A minibinder against a peptidase C39 domain-containing protein

The target was a peptidase C39 domain-containing protein from Xanthomonadaceae.

Target sequence: MHQYQEVSQEDLWGCAAACVASLMAIPYARAKRWLEKEKGLSVSEKPYGFEIDEIANALFRRGKKLIADWNPSSPVPDGTILCIYSRVRYRDFHYVLKVPGGYMDPWFDLKKGKMVGKVRASLPKGTKIYVALLPAS

Starting binder sequence: MMERFVERLKERYEREFKEELEVELLEPDPDGDEIAVARVDGRKVYFAFHRGEILQPVAPSKEFLELALEVAREVLSE

Folding the sequences together gives this model.
């Protein structure tokens, strides 16, 4: 596993787990278990996503210090997890990881229904950032 | 450092909010940074002493963030 590899989400609400897996160079299943431990519930048992604090806390315990910025400036550094939304493309909030060359999106093509992780050079037009988890200096 | 921060935060929080704050020191993280966790309204709030600063990844409220920053400034200046 290499840092910033394209990682597909494997659960409907698994975009955060894919971002963590890519950031930490670990298998999706391990990232998922870290996040489920913070949430206290299995994602497989109930279909709901991970909250920004659950993501940050799971990483914090493993020495990866990301700090929430609710008004992030562009550009953001590589290793930033972004919570994004768009009325046009994303009906709900979605997580992507800032990587070299752009953004690793765990469900690159929502229309096709298959959850395939891929890097896009820029966020789709009309995308807004709700909060960024920025690497601490 | 984190022991002093935790003690001061608990004191200040309980005085201002009239509630007990559950907060504890944890084992250092893999880089050796001192860490602590509080529980506010059933959610975990982490702190780390990292490169001379006390970091809080996600605060539960603006009021809590401001209190924690004030306490951090006091403790770090002593």
């Amino acid at each position: 596993m290499h840092q910033y590899q394209e990682v597909s989400q494997e659960d409907l609400w698994g975009c955060a787990a894919a971002c963590v897996a890519s950031l930490m160079a670990i298998p999706y299943a391990r990232a998922k278990r870290w996040l489920e431990k913070e949430k206290g519930l299995s994602v497989s048992e109930k279909p709901y996503g991970f909250e920004i604090d659950e993501i940050a806390n799971a990483l914090f315990r493993r020495g990866k210090k990301l700090i929430a910025d609710w008004n992030p400036s562009s550009p953001v550094p590589d290793g930033t997890i972004l919570c994004i939304y768009s009325r046009v493309r994303y009906r709900d909030f979605h997580y992507v990881l800032k990587v070299p060359g752009g953004y690793m999106d765990p469900w690159f093509d929502l229309k096709k229904g298959k959850m395939v992780g891929k890097v896009r050079a820029s966020l789709p037009k009309g995308t807004k950032i709700y909060v960024a988890l920025l690497p601490a200096s | 450092m984190m022991e002093r921060f935790v003690e001061r935060l608990k004191e200040r929080y309980e005085r201002e909010f009239k509630e007990e704050l559950e907060v504890e020191l944890l084992e250092p993280d893999p880089d050796g940074d001192e860490i602590a966790v509080a529980r506010v309204d059933g959610r975990k709030v982490y702190f780390a002493f990292h490169r001379g600063e006390i970091l809080q990844p996600v605060a539960p409220s603006k009021e809590f963030l401001e209190l924690a920053l004030e306490v951090a400034r006091e403790v770090l200046s002593e």

Every structure and outcome described here was computed, and none was measured in an assay.

The first candidate combined D33S, K44T and Y46P. In the starting binder, Asp33 formed a salt bridge with the target's Lys65, Lys44 paired with its Glu38 and made a backbone hydrogen bond to Asn57, and Tyr46 lay against its Asn57, Phe60 and Arg61. With these replacements applied, predicted binding was greatly reduced, and the starting binder remained the working design. No reliable complex emerged. Proline suits a strand poorly, but the lost charges could also have been responsible.

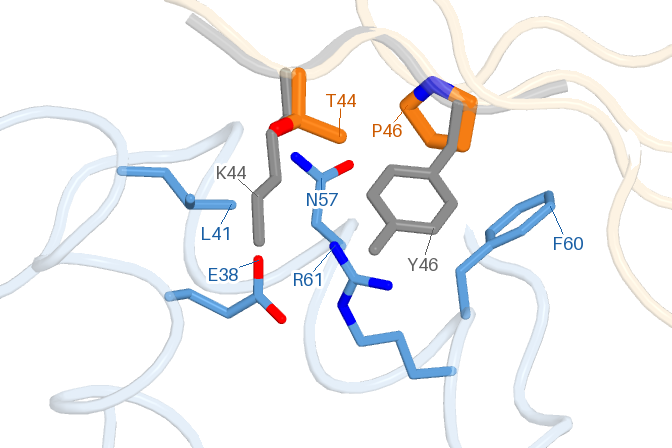
Y46P and K44T near the target's Glu38, Asn57, Phe60 and Arg61, with old side chains gray, new ones orange and target residues blue. Throughout, dashed lines are the polar contacts of just the one model drawn; some don't hold up in repeat predictions, and the text doesn't count them.

D33Q, on its own, neutralized the loop aspartate that paired with the target's Lys65. The variant's modelled grip was far looser than before, and its position on the target was uncertain. Glutamine can form hydrogen bonds but not a salt bridge, so the negative charge probably mattered.

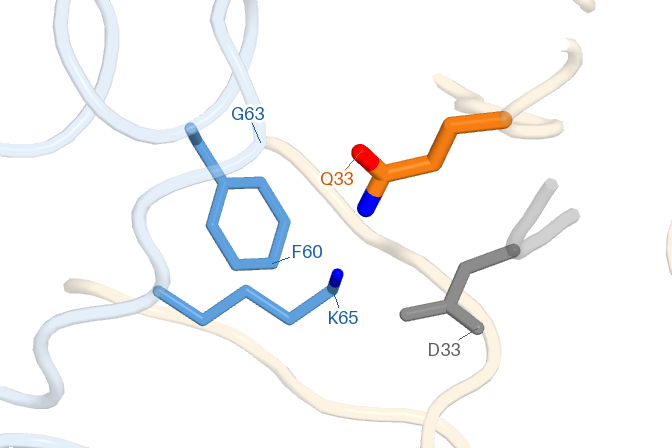
D33Q beside the target's Phe60, Gly63 and Lys65.

F47R replaced a residue in the binder's third strand that only grazed the target's Phe60. The variant was predicted to bind much worse and found no dependable placement. So small a contact hardly explained this; the phenylalanine may instead have supported the binder's own fold.

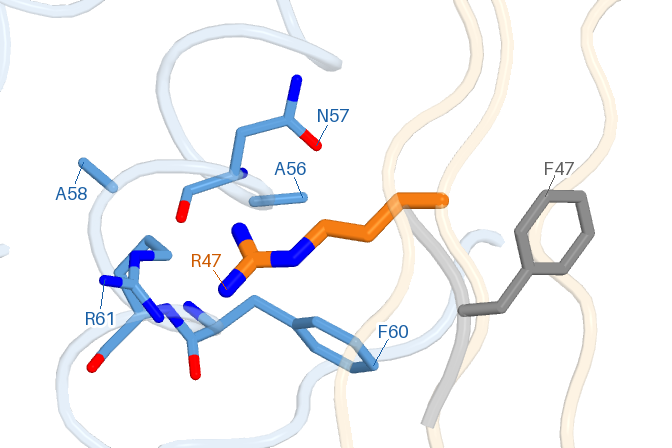
F47R, laid onto the earlier design's pose, near the target's Asn57, Phe60 and Arg61.

R43K altered the binder arginine that formed salt bridges with the target's Asp53 and Glu54. Computed affinity relative to the working design fell. Lysine kept Asp53 but not Glu54, and the neighboring binder Lys44 lost its pairing with the target's Glu38. Arginine's broad guanidinium group seemed better able to span adjacent carboxylates than lysine's compact amino group.

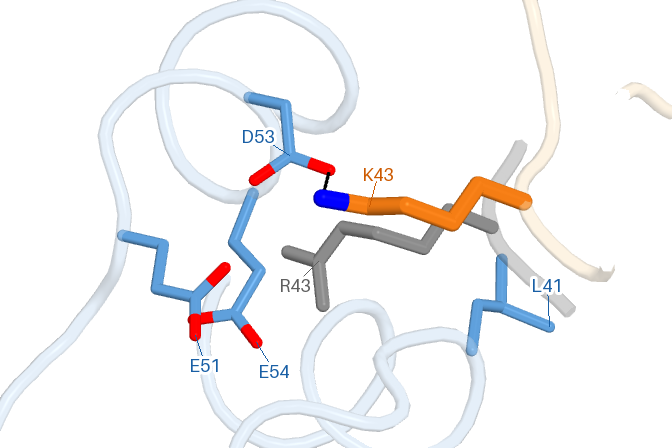
R43K with the target's Glu51, Asp53 and Glu54.

R43Y put an aromatic ring in place of the same arginine, opposite the target's Asp53 and Glu54. Binding dropped in the model. The tyrosine merely brushed Asp53, and an uncharged side chain was presumably a poor substitute at this acidic patch.

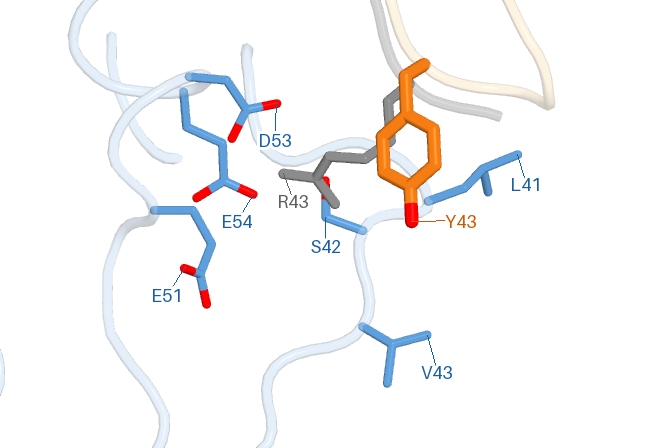
R43Y facing the target's Glu51, Asp53 and Glu54.

P30I exchanged a binder loop proline that rested on the target's Arg62. With it applied, predicted binding was roughly maintained, and the working design stayed as it was. Isoleucine only skimmed the target's Gly63. The binder's Ile35 gained contact with Phe60, while its Asp29 left Gly63 and its Lys44 left Glu38, shifts that may have offset one another.

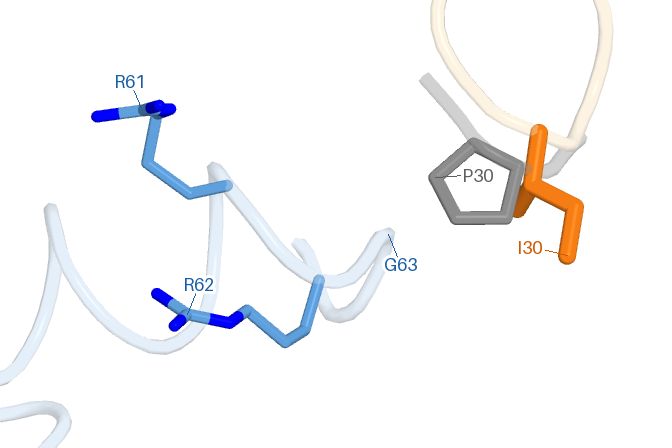
P30I near the target's Arg61, Arg62 and Gly63.

L26F enlarged a binder loop residue that lay against the target's Arg61. The predicted grip was looser than before. Phenylalanine still met Arg61, the binder's Arg43 gained a salt bridge to the target's Glu51, and its Tyr46 packed against and hydrogen-bonded to Glu38. However, binder Val58 lost the target's Ile52. The larger ring may have shifted the binder, although the contacts gave no clear explanation for the decline.

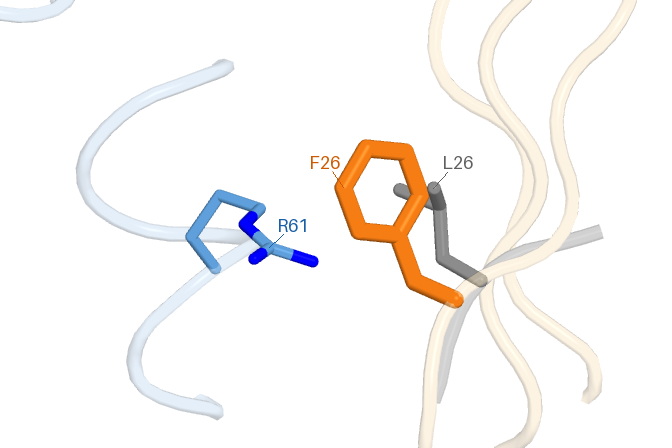
L26F beside the target's Arg61.

P30D placed an acid where the binder's proline met the target's Arg62. This variant was expected to bind worse. Aspartate lay against Arg62 without forming a salt bridge, and binder Asp29 lost contact with the target's Gly63. Since isoleucine had been tolerated, the likely difficulty was an extra charge in an already acidic loop, more than the loss of proline.

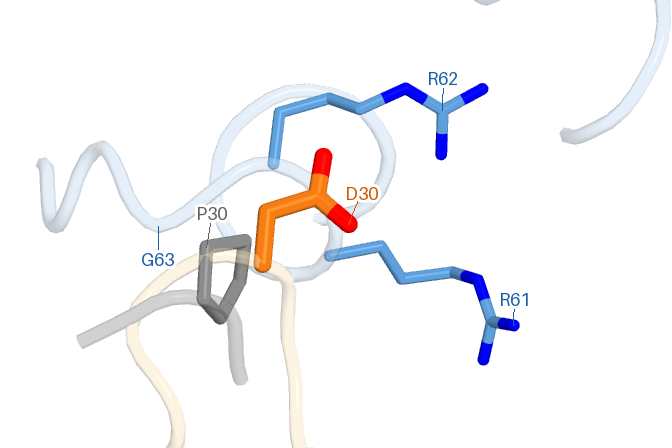
P30D with the target's Arg61, Arg62 and Gly63.

L55R changed a leucine in the binder's fourth strand that packed against the target's Lys65 and Ile67. Modelled affinity fell steeply, and the arrangement of the complex became uncertain. Leucine suits both isoleucine and the hydrocarbon stem of lysine, whereas arginine probably brought an unwelcome positive charge close to Lys65.

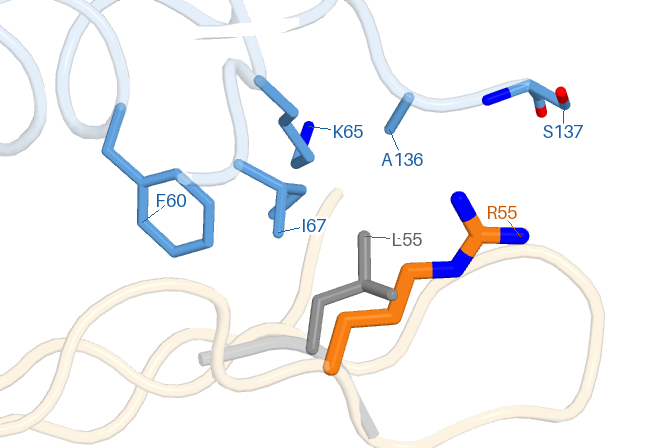
L55R, laid onto the earlier design's pose, near the target's Phe60, Lys65 and Ile67.

The next candidate carried P30T, I35D and K44Y. The binder's Pro30 had touched the target's Arg62, Ile35 its Arg61, and Lys44 its Glu38 and Asn57. Predicted binding dropped sharply, leaving no trustworthy pose. An aspartate at a hydrophobic strand position was a plausible cause, but it could not be separated from the other replacements.

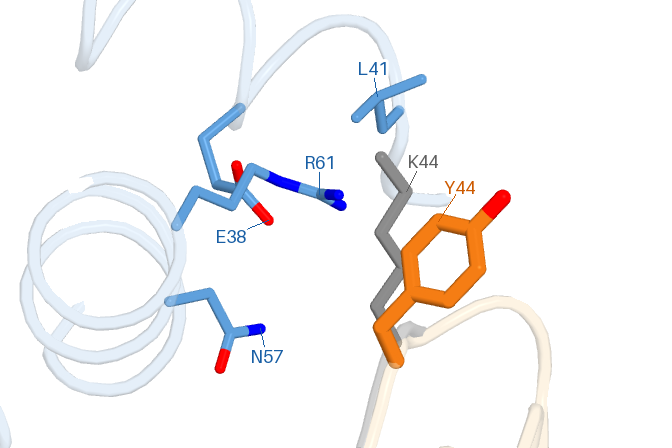
K44Y near the target's Glu38, Leu41, Asn57 and Arg61.

R43V shortened the binder side chain that reached the target's Asp53 and Glu54. With it applied, computed binding was strongly reduced. Valine scarcely met Asp53. Binder Leu55 traded the target's Ile67 for Phe60, while binder Arg51 and Val58 lost their packing against Ser137 and Ile52, respectively. Together with the lysine and tyrosine results, this suggested that the site needed both the reach and the charged head of arginine.

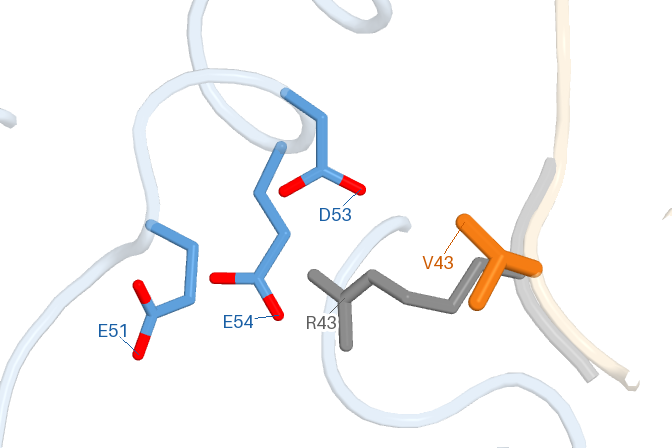
R43V opposite the target's Glu51, Asp53 and Glu54.

Y46F, F47W and P57R were tried together. The binder's Tyr46 had covered the target's Asn57, Phe60 and Arg61, and Phe47 had grazed Phe60. Binder Pro57 also rested on Phe60 and shared a backbone hydrogen bond with the target's Ala68. The modelled grip was far looser than before, with no settled binding position. Packing around Phe60 may have been disturbed, though no single replacement could be blamed.

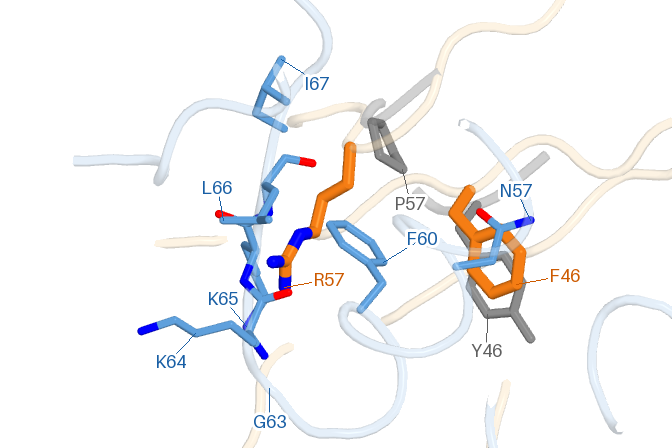
P57R and Y46F, laid onto the earlier design's pose, near the target's Asn57, Phe60, Lys65 and Ile67.

Another candidate combined D31L, F49Y and L69E. The binder's Asp31 had only brushed the target's Gly63 and Lys65, and its Phe49 and Leu69 had no consistent target contact. The variant was predicted to bind better and became the working design. Leu31 settled against Gly63, Tyr49 and Glu69 still made no steady contact, and binder Arg43 lost its salt bridge to the target's Glu54. Glycine leaves backbone exposed for a leucine to cover, which may have helped, but the gain belonged to the set as a whole.

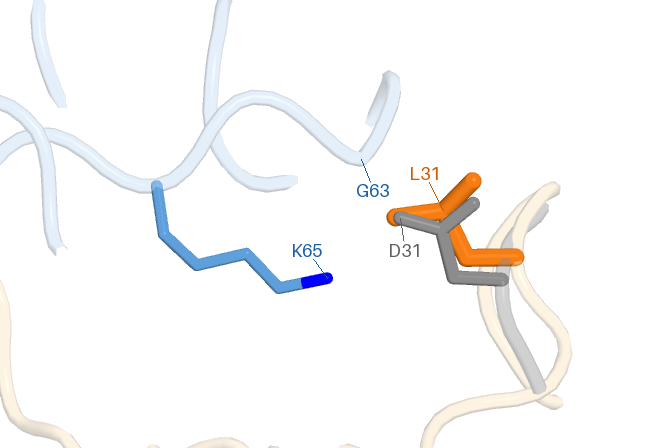
D31L beside the target's Gly63 and Lys65.

I35M was then made in the binder's second strand, where isoleucine now only just reached the target's Phe60. Predicted affinity rose, and the replacement was carried forward. Methionine packed against Phe60, as did binder Leu55. The binder's Lys44 was no longer close to the like charge of the target's Arg61, although its Asp29 lost contact with Gly63. The longer, more flexible side chain probably fitted the aromatic ring better than branched isoleucine.

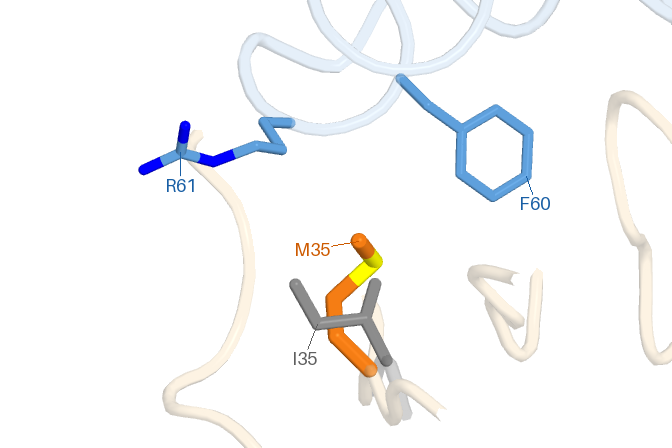
I35M with the target's Phe60 and Arg61.

Q56M replaced a binder loop glutamine that lightly touched the target's Phe60 and Ile67. Binding rose in the model, and this candidate became the working design. Methionine made only a glancing contact with Ile67, so the contacts did not account for the gain. A nonpolar side chain may simply have suited the edge of this hydrophobic patch.

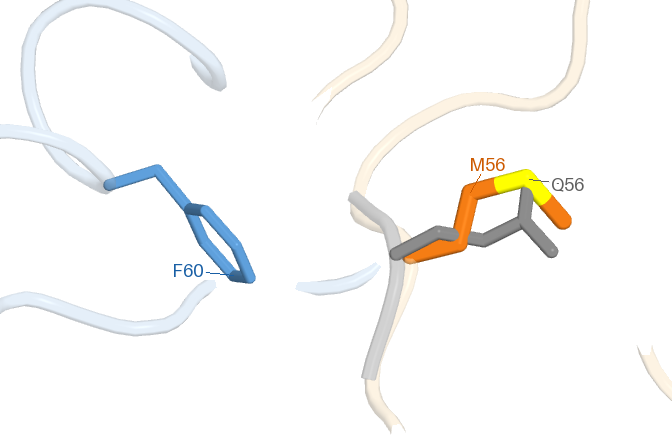
Q56M near the target's Phe60.

P30E, A48I and H50T came together. The binder's Pro30 had rested on the target's Arg62, Ala48 had packed against Phe60, and His50 had skimmed Lys65 and Ser137. With these applied, predicted binding was greatly reduced, and no reliable complex formed. Isoleucine may have crowded Phe60, and glutamate added loop charge as P30D had, but their effects could not be told apart.

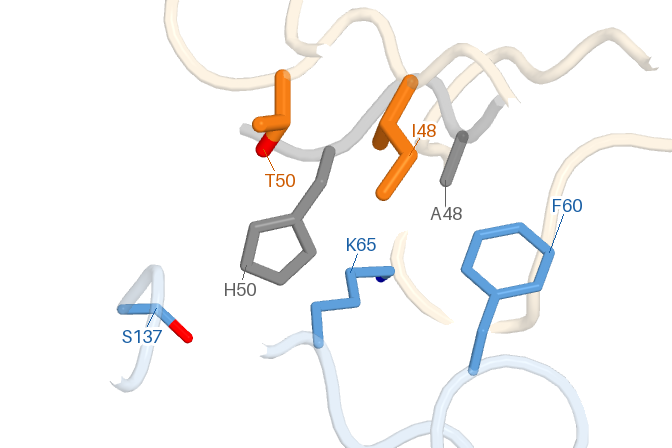
A48I and H50T near the target's Phe60, Lys65 and Ser137.

H50S, made alone, shrank the binder histidine at the fringe of the target's Lys65 and Ser137. The computed grip was neither appreciably tighter nor looser than before, and the replacement was not kept. Serine retained a faint contact with Lys65, suggesting that the histidine ring contributed little.

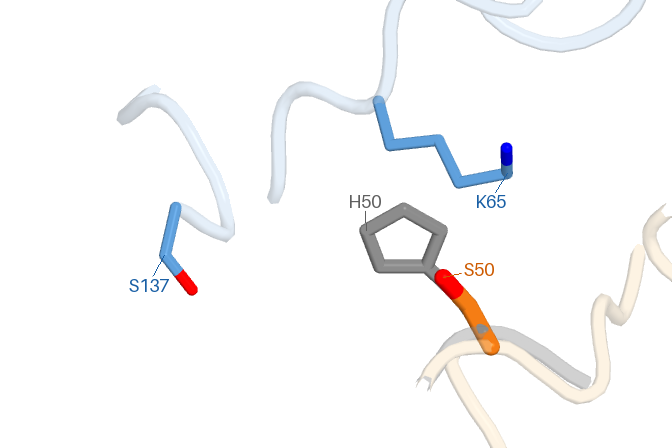
H50S beside the target's Lys65 and Ser137.

L31Q, D33K and F47V were applied as a group. The binder's Leu31 had covered the target's Gly63, Asp33 had paired with Lys65, and Phe47 had grazed Phe60. The variant was predicted to bind far worse, lacked a credible pose and was set aside. Reversing the charge opposite Lys65 was a likely contributor, in keeping with D33Q, though the other replacements may have shared the cost.

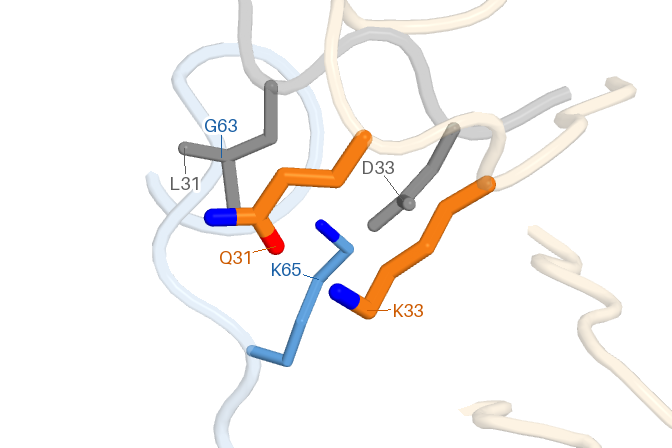
D33K and L31Q, laid onto the earlier design's pose, near the target's Gly63 and Lys65.

The best design overall carried D31L, I35M, F49Y, Q56M and L69E. It was predicted to bind far better than the starting binder, and its interface was modelled with confidence.

Best binder sequence: MMERFVERLKERYEREFKEELEVELLEPDPLGDEMAVARVDGRKVYFAYHRGEILMPVAPSKEFLELAEEVAREVLSE

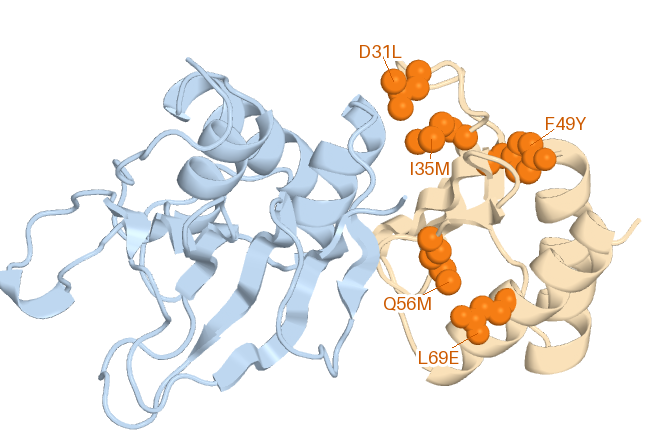
The whole final complex, with the target pale blue, the binder pale orange and side chains that differ from the start as orange spheres.

The predictions favored a nonpolar cluster around the target's Phe60, supplied by the binder's Met35, Tyr46, Ala48, Leu55 and Pro57, with methionine also preferred at binder position 56. Backbone hydrogen bonds joined binder Lys44, Arg51 and Pro57 to the target's Asn57, Ser137 and Ala68, respectively, while binder Val58 covered Ile52 and Asp53.

Complementary charges flanked this cluster. Arginine was preferred at binder position 43, where it engaged both the target's Asp53 and Glu54 in the best design. An acid was favored at binder position 33, opposite the target's Lys65, which also paired with binder Asp29. Nearby, the binder's Pro30 and Leu31 lay against the target's Arg62 and Gly63.

The predictions argued against neutralizing binder Asp33, replacing Arg43 with lysine, tyrosine or valine, placing arginine at binder position 47 or 55, enlarging Leu26 to phenylalanine, or adding an acid at position 30. Isoleucine at binder position 30 and serine at 50 were tolerated without predicted benefit.